Biochemist: Which surface of the target, a bacterial chorismate mutase, does this 82-residue minibinder cover?

The target sequence is MKAVRGATVSTGNTENEILDATKELLEKILEVNNIESTKIVSVIFTSTSDVTACFPGKAVREMGFTDISVIDTLAPYIKDDIPLCIRLLLYVNTDTKLNHLYLREAKKLRPDR

The starting binder is GMQLELGQKDDTLYMDLRIPPGEEFDAEEFRELFFEAAEENDDIDMSEEELEFFLQAALDLIEMLQEEGGEGERMKFPFHAH

The two are predicted to dock like this:
């Protein structure tokens, strides 16, 4: 089992905007890594405290993933953090190398430094 | 040294981690504190398997946040299970 990271930003603090951003992130991570939905074990979301209109984890159920564990948490306060940021850890039952995915303004978080 | 408190209310696990100024996160110390805190709090209603999953999730989350520029002497996580 391996973990892959993802991050994006919502365009605003509304349920539709949060869910759209979260669905885009999850869909792209699955596509880029060629992950079959049956290989997903669990997902953990951590979001900045300005994301209050809904839990990003709701997007997982709306995409039809009913059998995986979903956890939503808050990111600790970080000075000058990206506003409306949604991060995830996706746990996948695979032996292959997984590529982390950073979308929108969250590309600034790239861990290559 | 590092201090860790765990609590549970309904389906939410609360984690409160403090790292003294000038000290670095130590994963092995965190693991020891995690199981100690879980054993000492009778309100924690989780199997050993569930506790191991949350421990690994917390370790991965802390690592990710530190590498992505997150620095904090105190990290509070409400883990909402859905």
């Amino acid at each position: 089992m391996k973990a892959v990271r993802g991050a994006t930003v919502s365009t605003g603090n509304t349920e539709n905007e949060i869910l759209d951003a979260t669905k885009e992130l999850l869909e792209k991570i699955l596509e880029v890594n060629n992950i079959e939905s049956t290989k997903i074990v669990s997902v953990i979301f951590t979001s900045t405290s300005d994301v209050t209109a809904c839990f990003p984890g709701k997007a997982v159920r709306e995409m039809g993933f009913t059998d995986i564990s979903v956890i939503d948490t808050l990111a600790p306060y970080i000075k000058d953090d990206i506003p409306l940021c949604i991060r995830l850890l996706l746990y996948v039952n695979t032996d292959t190398k997984l590529n982390h995915l950073y979308l929108r303004e969250a590309k600034k978080l790239r861990p290559d430094r | 040294g590092m201090q860790l408190e765990l609590g549970q209310k309904d389906d939410t696990l609360y984690m409160d981690l403090r790292i003294p100024p000038g000290e670095e996160f130590d994963a092995e110390e965190f693991r020891e504190l995690f199981f100690e805190a879980a054993e000492e709090n009778d309100d924690i209603d989780m199997s050993e398997e569930e506790l191991e999953f949350f421990l690994q999730a917390a370790l991965d989350l802390i690592e990710m946040l530190q590498e992505e520029g997150g620095e904090g002497e105190r990290m509070k996580f409400p883990f909402h299970a859905h």

Structural biologist: It covers a face of the target's sheet and the adjoining loops. The binder's second helix lies across target Ile44, Ile71 and Leu89, while its third strand pairs with the target strand around Asp72. All the structures and binding changes we discuss are computed, not measured.

Biochemist: Take aspartate in place of binder Glu67, which forms a salt bridge with target Arg5. Is predicted binding increased, decreased or unchanged?

Structural biologist: Increased, so this mutant becomes the incumbent, the design that further substitutions build on. Asp67 keeps the bridge and also rests against Arg5, so the shorter acid probably fits more snugly.

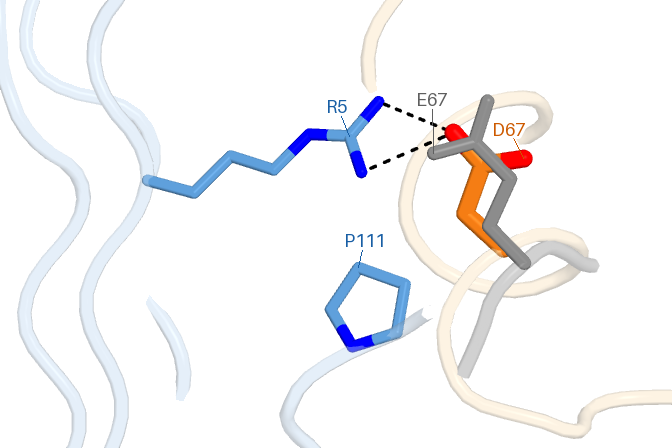
Aspartate (orange) in place of binder Glu67 (gray), with target Arg5 and Pro111 (blue). Each close-up shows one of several predicted models, with close polar atoms joined by dashes; some don't hold up in repeat predictions, and the text doesn't count them.

Biochemist: Binder Phe77 touches target Pro76, while binder His82 touches target Phe55 and hydrogen-bonds to target Arg61, Val70 and Asp72. Does isoleucine in place of Phe77, with tyrosine in place of His82, weaken or strengthen association?

Structural biologist: It greatly weakens predicted association, and the incumbent stays. No reliable pose emerges. Tyrosine may crowd its site, or isoleucine may cover the proline poorly, but I cannot separate the two.

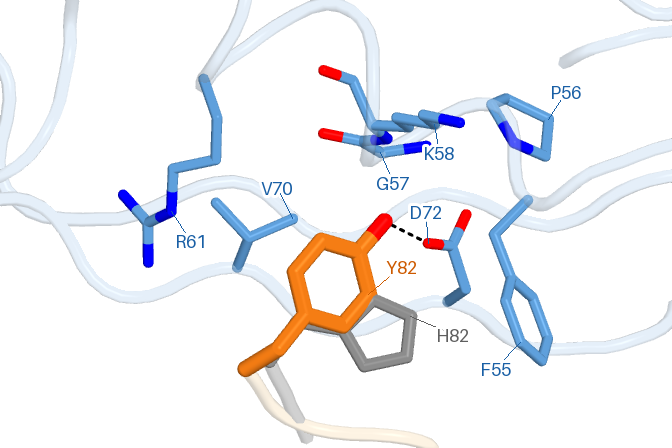
Tyrosine in place of binder His82, with target residues including Phe55, Arg61, Val70 and Asp72.

Biochemist: Binder His80 lies against target Phe55 and Asp72, pairing backbones with the latter. Does arginine in place of His80 make the association less stable?

Structural biologist: Yes, it is predicted to be less stable, so histidine stays. Arginine keeps the backbone bond and Phe55 but no longer nestles against Asp72, and binder Asp60 loses its packing with target Tyr91. The compact ring may fit better here.

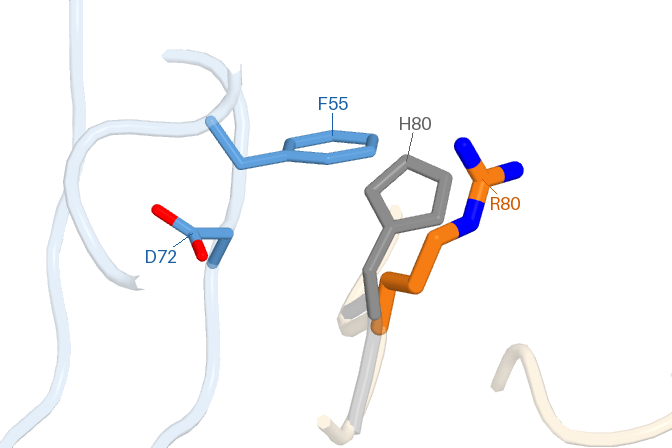
Arginine in place of binder His80, with target Phe55 and Asp72.

Biochemist: Binder Asp60 touches target Leu89 and Tyr91, hydrogen-bonding to the tyrosine. Does asparagine in place of Asp60 disrupt association?

Structural biologist: Yes, modelled association is severely disrupted, with no dependable pose, and aspartate remains. The two are nearly the same size, which suggests that the charged carboxylate matters, perhaps as a stronger acceptor for the tyrosine hydroxyl.

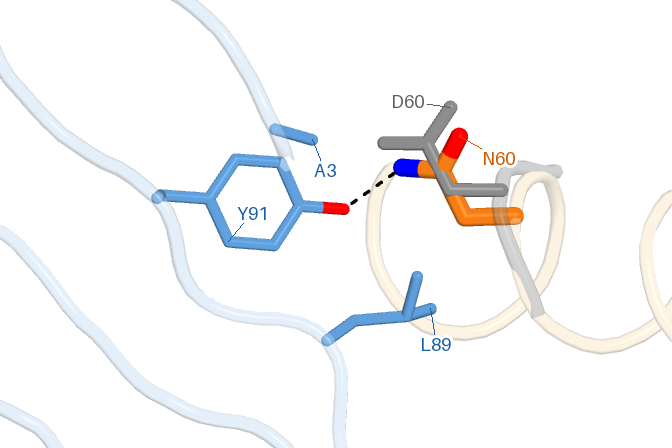
Asparagine in place of binder Asp60, with target Ala3, Leu89 and Tyr91.

Biochemist: Binder Phe54 rests on target Ile71. In your opinion, does isoleucine in place of Phe54 push affinity up or down?

Structural biologist: Neither direction, the prediction suggests, so the incumbent stands. Isoleucine only grazes Ile71, and binder Asp60 packs less against target Tyr91. The ring seems dispensable when another hydrophobic group replaces it.

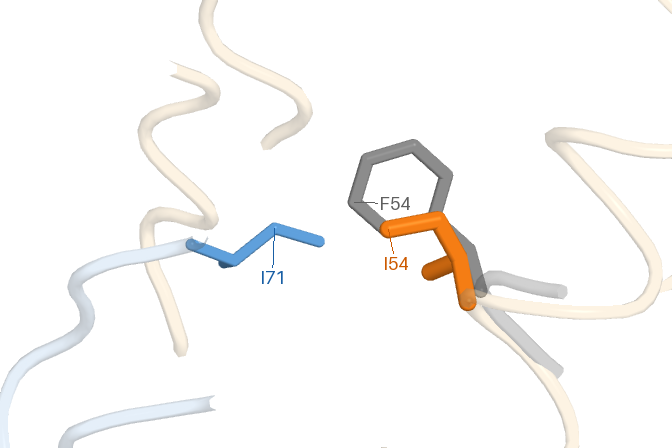
Isoleucine in place of binder Phe54, with target Ile71.

Biochemist: Binder Gly70, in a loop, just brushes target Ile78. How would you classify the effect on binding of arginine in place of Gly70?

Structural biologist: As a predicted increase, making this the incumbent. Arginine reaches target Ile78, Asp81 and Leu109 and forms a salt bridge with Asp81. Those gains apparently outweigh the nearby positive charge of target Arg87 and a lost contact between binder Leu61 and target Leu89.

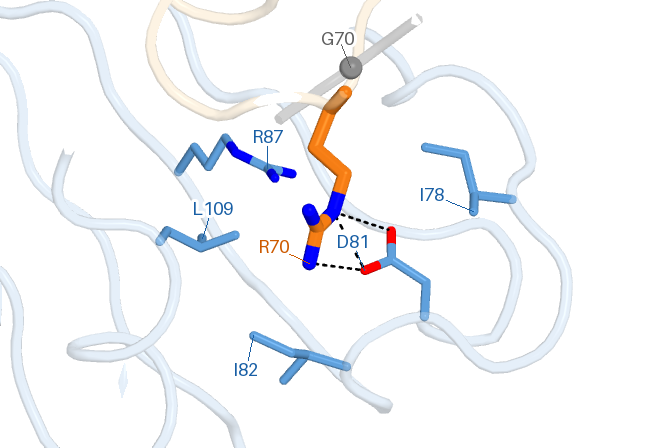
Arginine in place of binder Gly70, with target Ile78, Asp81, Ile82, Arg87 and Leu109.

Biochemist: Now combine lysine in place of that Arg70 with proline in place of binder Met64, which touches target Arg5, Arg87 and Leu89. Is association weaker or stronger?

Structural biologist: Far weaker in the model, which cannot place the binder confidently, so neither is kept. Proline lacks the backbone hydrogen a helix needs, making it my suspect, though lysine could contribute.

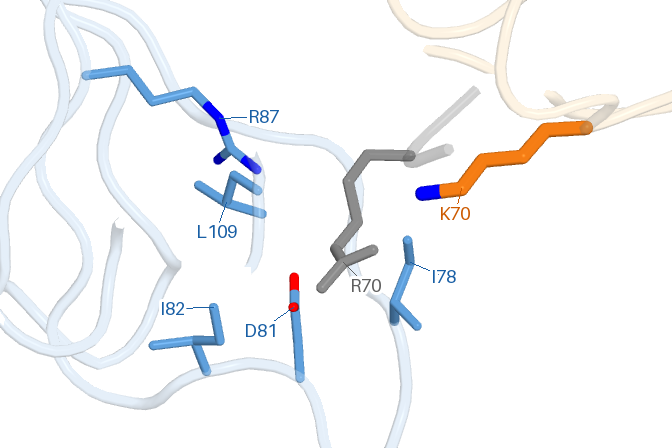
Lysine in place of binder Arg70, overlaid on the earlier design's pose, with target Ile78, Asp81, Ile82, Arg87 and Leu109.

Biochemist: Return to arginine in place of binder His80, beside target Phe55 and Asp72. With binder Arg70 present, does it destabilize the complex?

Structural biologist: Yes, predicted stability falls, and the mutant is dropped. Packing against Asp72 again disappears, as does that of binder Arg70 against target Asp81. Added contacts from binder Phe53, Leu61 and Glu68 apparently cannot compensate.

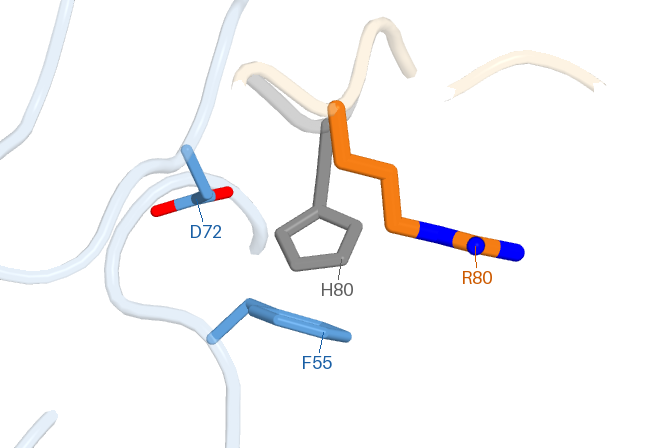
Arginine in place of binder His80, beside target Phe55 and Asp72.

Biochemist: Does glutamate in place of binder Asp60, the hydrogen-bond partner of target Tyr91, disrupt association?

Structural biologist: Yes, drastically in the prediction, leaving no trustworthy pose. Aspartate stays. Glutamate keeps the charge but adds length, so taken with asparagine, it suggests that this site needs both the charge and the short reach.

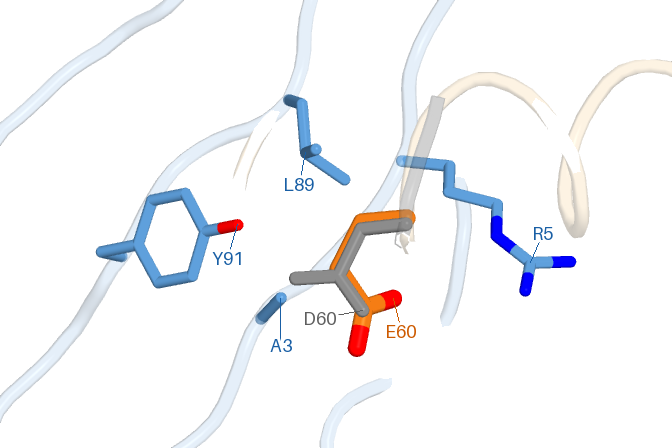
Glutamate in place of binder Asp60, with target Ala3, Arg5, Leu89 and Tyr91.

Biochemist: Which way does affinity move with glutamine in place of binder His82, which meets target Phe55, Arg61, Val70 and Asp72?

Structural biologist: Down, as computed, so histidine is retained. Glutamine preserves the same contacts, so these don't explain the drop. Elsewhere, binder Arg70 loses packing with target Asp81, while binder Leu61 and Glu68 gain some.

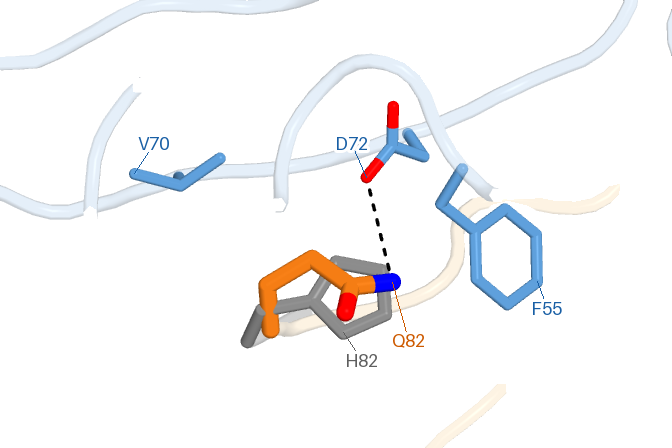
Glutamine in place of binder His82, with target Phe55, Val70 and Asp72.

Biochemist: Consider asparagine in place of Asp45 with lysine in place of Gly72, both binder loop positions without steady target contact. Does binding increase, decrease or hold?

Structural biologist: Predicted binding increases greatly, and both enter the incumbent. Lys72 lies along target Pro76 and Ile78 and hydrogen-bonds to the backbone of target Tyr77, plausibly using both its hydrocarbon stem and its amine. Asn45 finds no lasting partner, so lysine is the likelier cause, but neither appears alone.

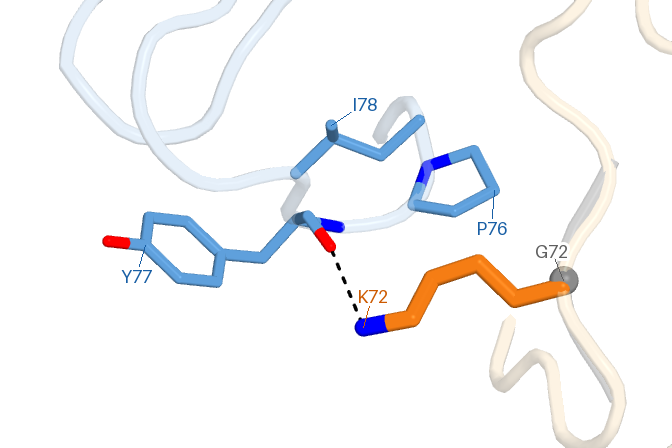
Lysine in place of binder Gly72, with target Pro76, Tyr77 and Ile78.

Biochemist: Binder Leu65, in the second helix, touches target Pro76. Does phenylalanine in place of Leu65 weaken or strengthen association?

Structural biologist: It strengthens modelled association and is carried forward. The ring spans target Thr46, Ala75, Pro76 and Arg87, probably filling space that leucine leaves empty. Nearby, binder Leu61 and Glu68 gain packing, binder Asp67 and Arg70 lose some, and Glu68 gives up its hydrogen bond to target Tyr102.

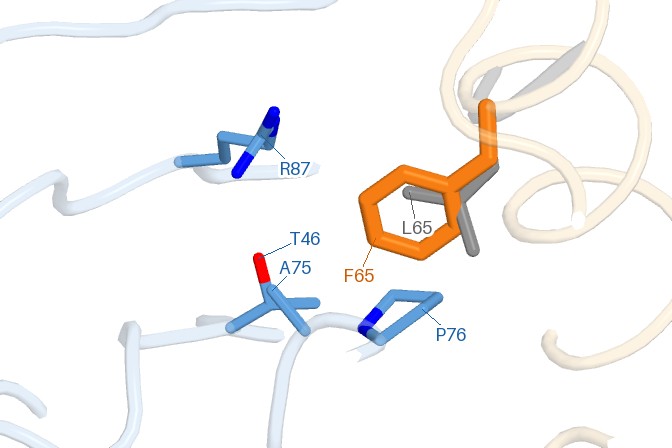
Phenylalanine in place of binder Leu65, with target Thr46, Ala75, Pro76 and Arg87.

Biochemist: Binder Asn41 sits in a loop with no regular target partner. Does serine in place of Asn41 make the association less stable?

Structural biologist: No, computed stability is about the same, and the incumbent holds. Serine doesn't engage the target either, which probably explains it.

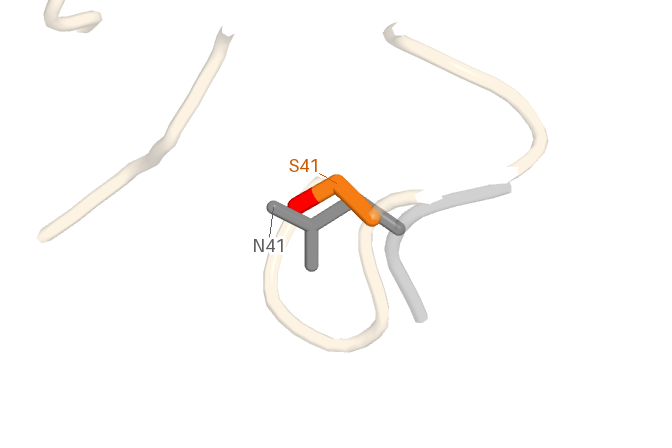
Serine in place of binder Asn41, with no target residue near enough to draw.

Biochemist: Pair lysine in place of binder Gln3, off the interface, with arginine in place of binder His80, against target Phe55 and Asp72. Is association disrupted?

Structural biologist: No, it is predicted to be essentially unaffected, and neither is adopted. Lys3 makes no steady contact, and arginine again keeps the backbone bond without packing against Asp72. Either lysine offsets the cost or the revised interface tolerates it.

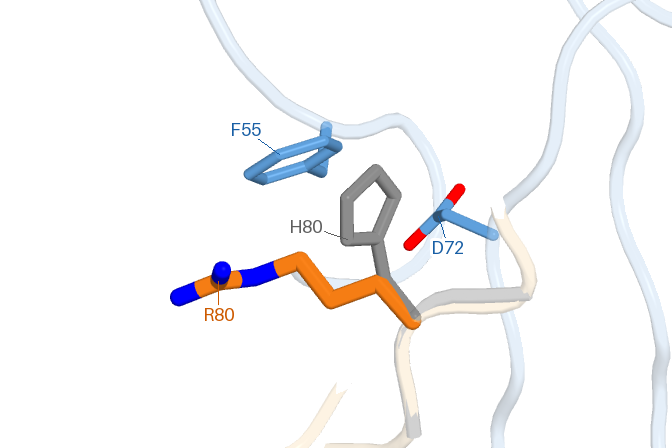
Arginine in place of binder His80, near target Phe55 and Asp72.

Biochemist: Binder Asp67 still bridges to target Arg5. Would you say asparagine in place of Asp67 sends affinity up or down?

Structural biologist: Far down, by prediction, so aspartate stays. Asparagine has no persistent target contact, and packing fades between binder Glu68 and target Arg87 and between binder Lys72 and target Ile78. Both acids form the bridge, so charge seems to be the key.

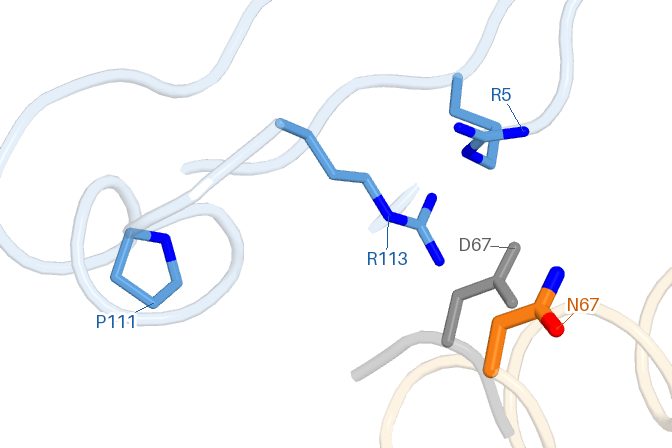
Asparagine in place of binder Asp67, with target Arg5, Pro111 and Arg113.

Biochemist: Classify the effect on binding of glutamate in place of binder Pro21, a loop residue with no stable target contact.

Structural biologist: Decreased in the model, so proline remains. Glutamate finds no partner either, and binder Lys72 slips from target Ile78. Proline may help shape its loop, but that is conjecture.

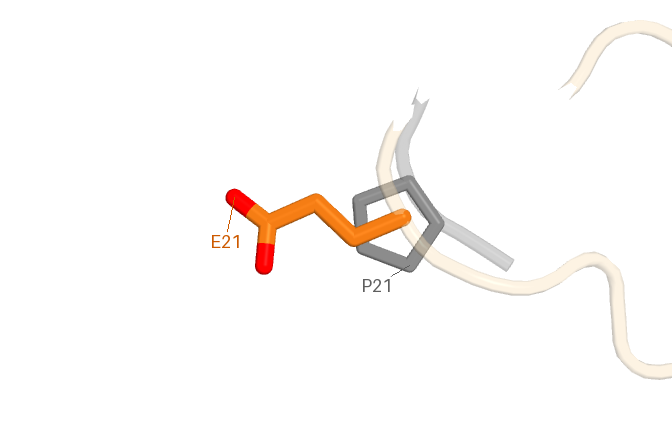
Glutamate in place of binder Pro21, with no target residue close enough to show.

Biochemist: Binder Lys9, in the first strand, has no steady hold on the target. Does glutamate in place of Lys9 weaken or strengthen association?

Structural biologist: It sharply weakens predicted association, and lysine stays. Glutamate is also out of steady contact, so the interface offers no explanation. Reversing the charge might disturb the binder's own fold.

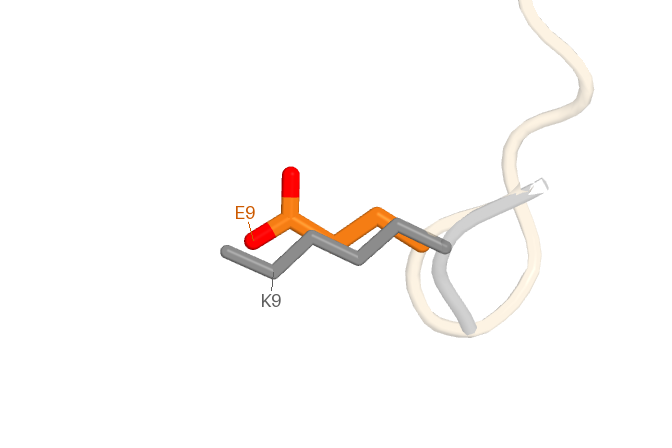
Glutamate in place of binder Lys9, with no target residue within drawing range.

Biochemist: Which design comes out best overall?

Structural biologist: The one carrying Asn45, Phe65, Asp67, Arg70 and Lys72, which has a confidently modelled interface and is predicted to bind far better than the start.

Its sequence is GMQLELGQKDDTLYMDLRIPPGEEFDAEEFRELFFEAAEENDDINMSEEELEFFLQAALDLIEMFQDEGREKERMKFPFHAH

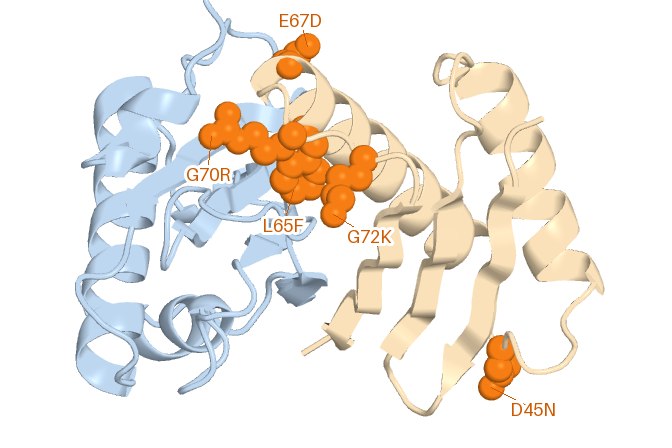
The final complex, with the target pale blue, the binder pale orange and side chains that differ from the start as orange spheres.

Biochemist: So what does this target want from a binder?

Structural biologist: The predictions favor a helix with a hydrophobic face against the sheet, here binder Phe53, Leu61, Met64 and an aromatic ring at 65, with some latitude at 54. Acids border that face: binder Asp60 for target Tyr91, binder Asp67 for target Arg5, and binder Glu68 for target Arg87. In the following loop, they favor long, positive side chains, arginine at 70 and probably lysine at 72, reaching the target loop from Pro76 to Asp81. The binder's tail pairs backbones with target Val70 and Asp72, with histidine preferred at 82 and, less consistently, at 80.

They disfavor neutralizing binder Asp60 or Asp67, lengthening Asp60, and probably putting proline in the helix. They also disfavor glutamate at binder positions 9 and 21, even though neither steadily touches the target.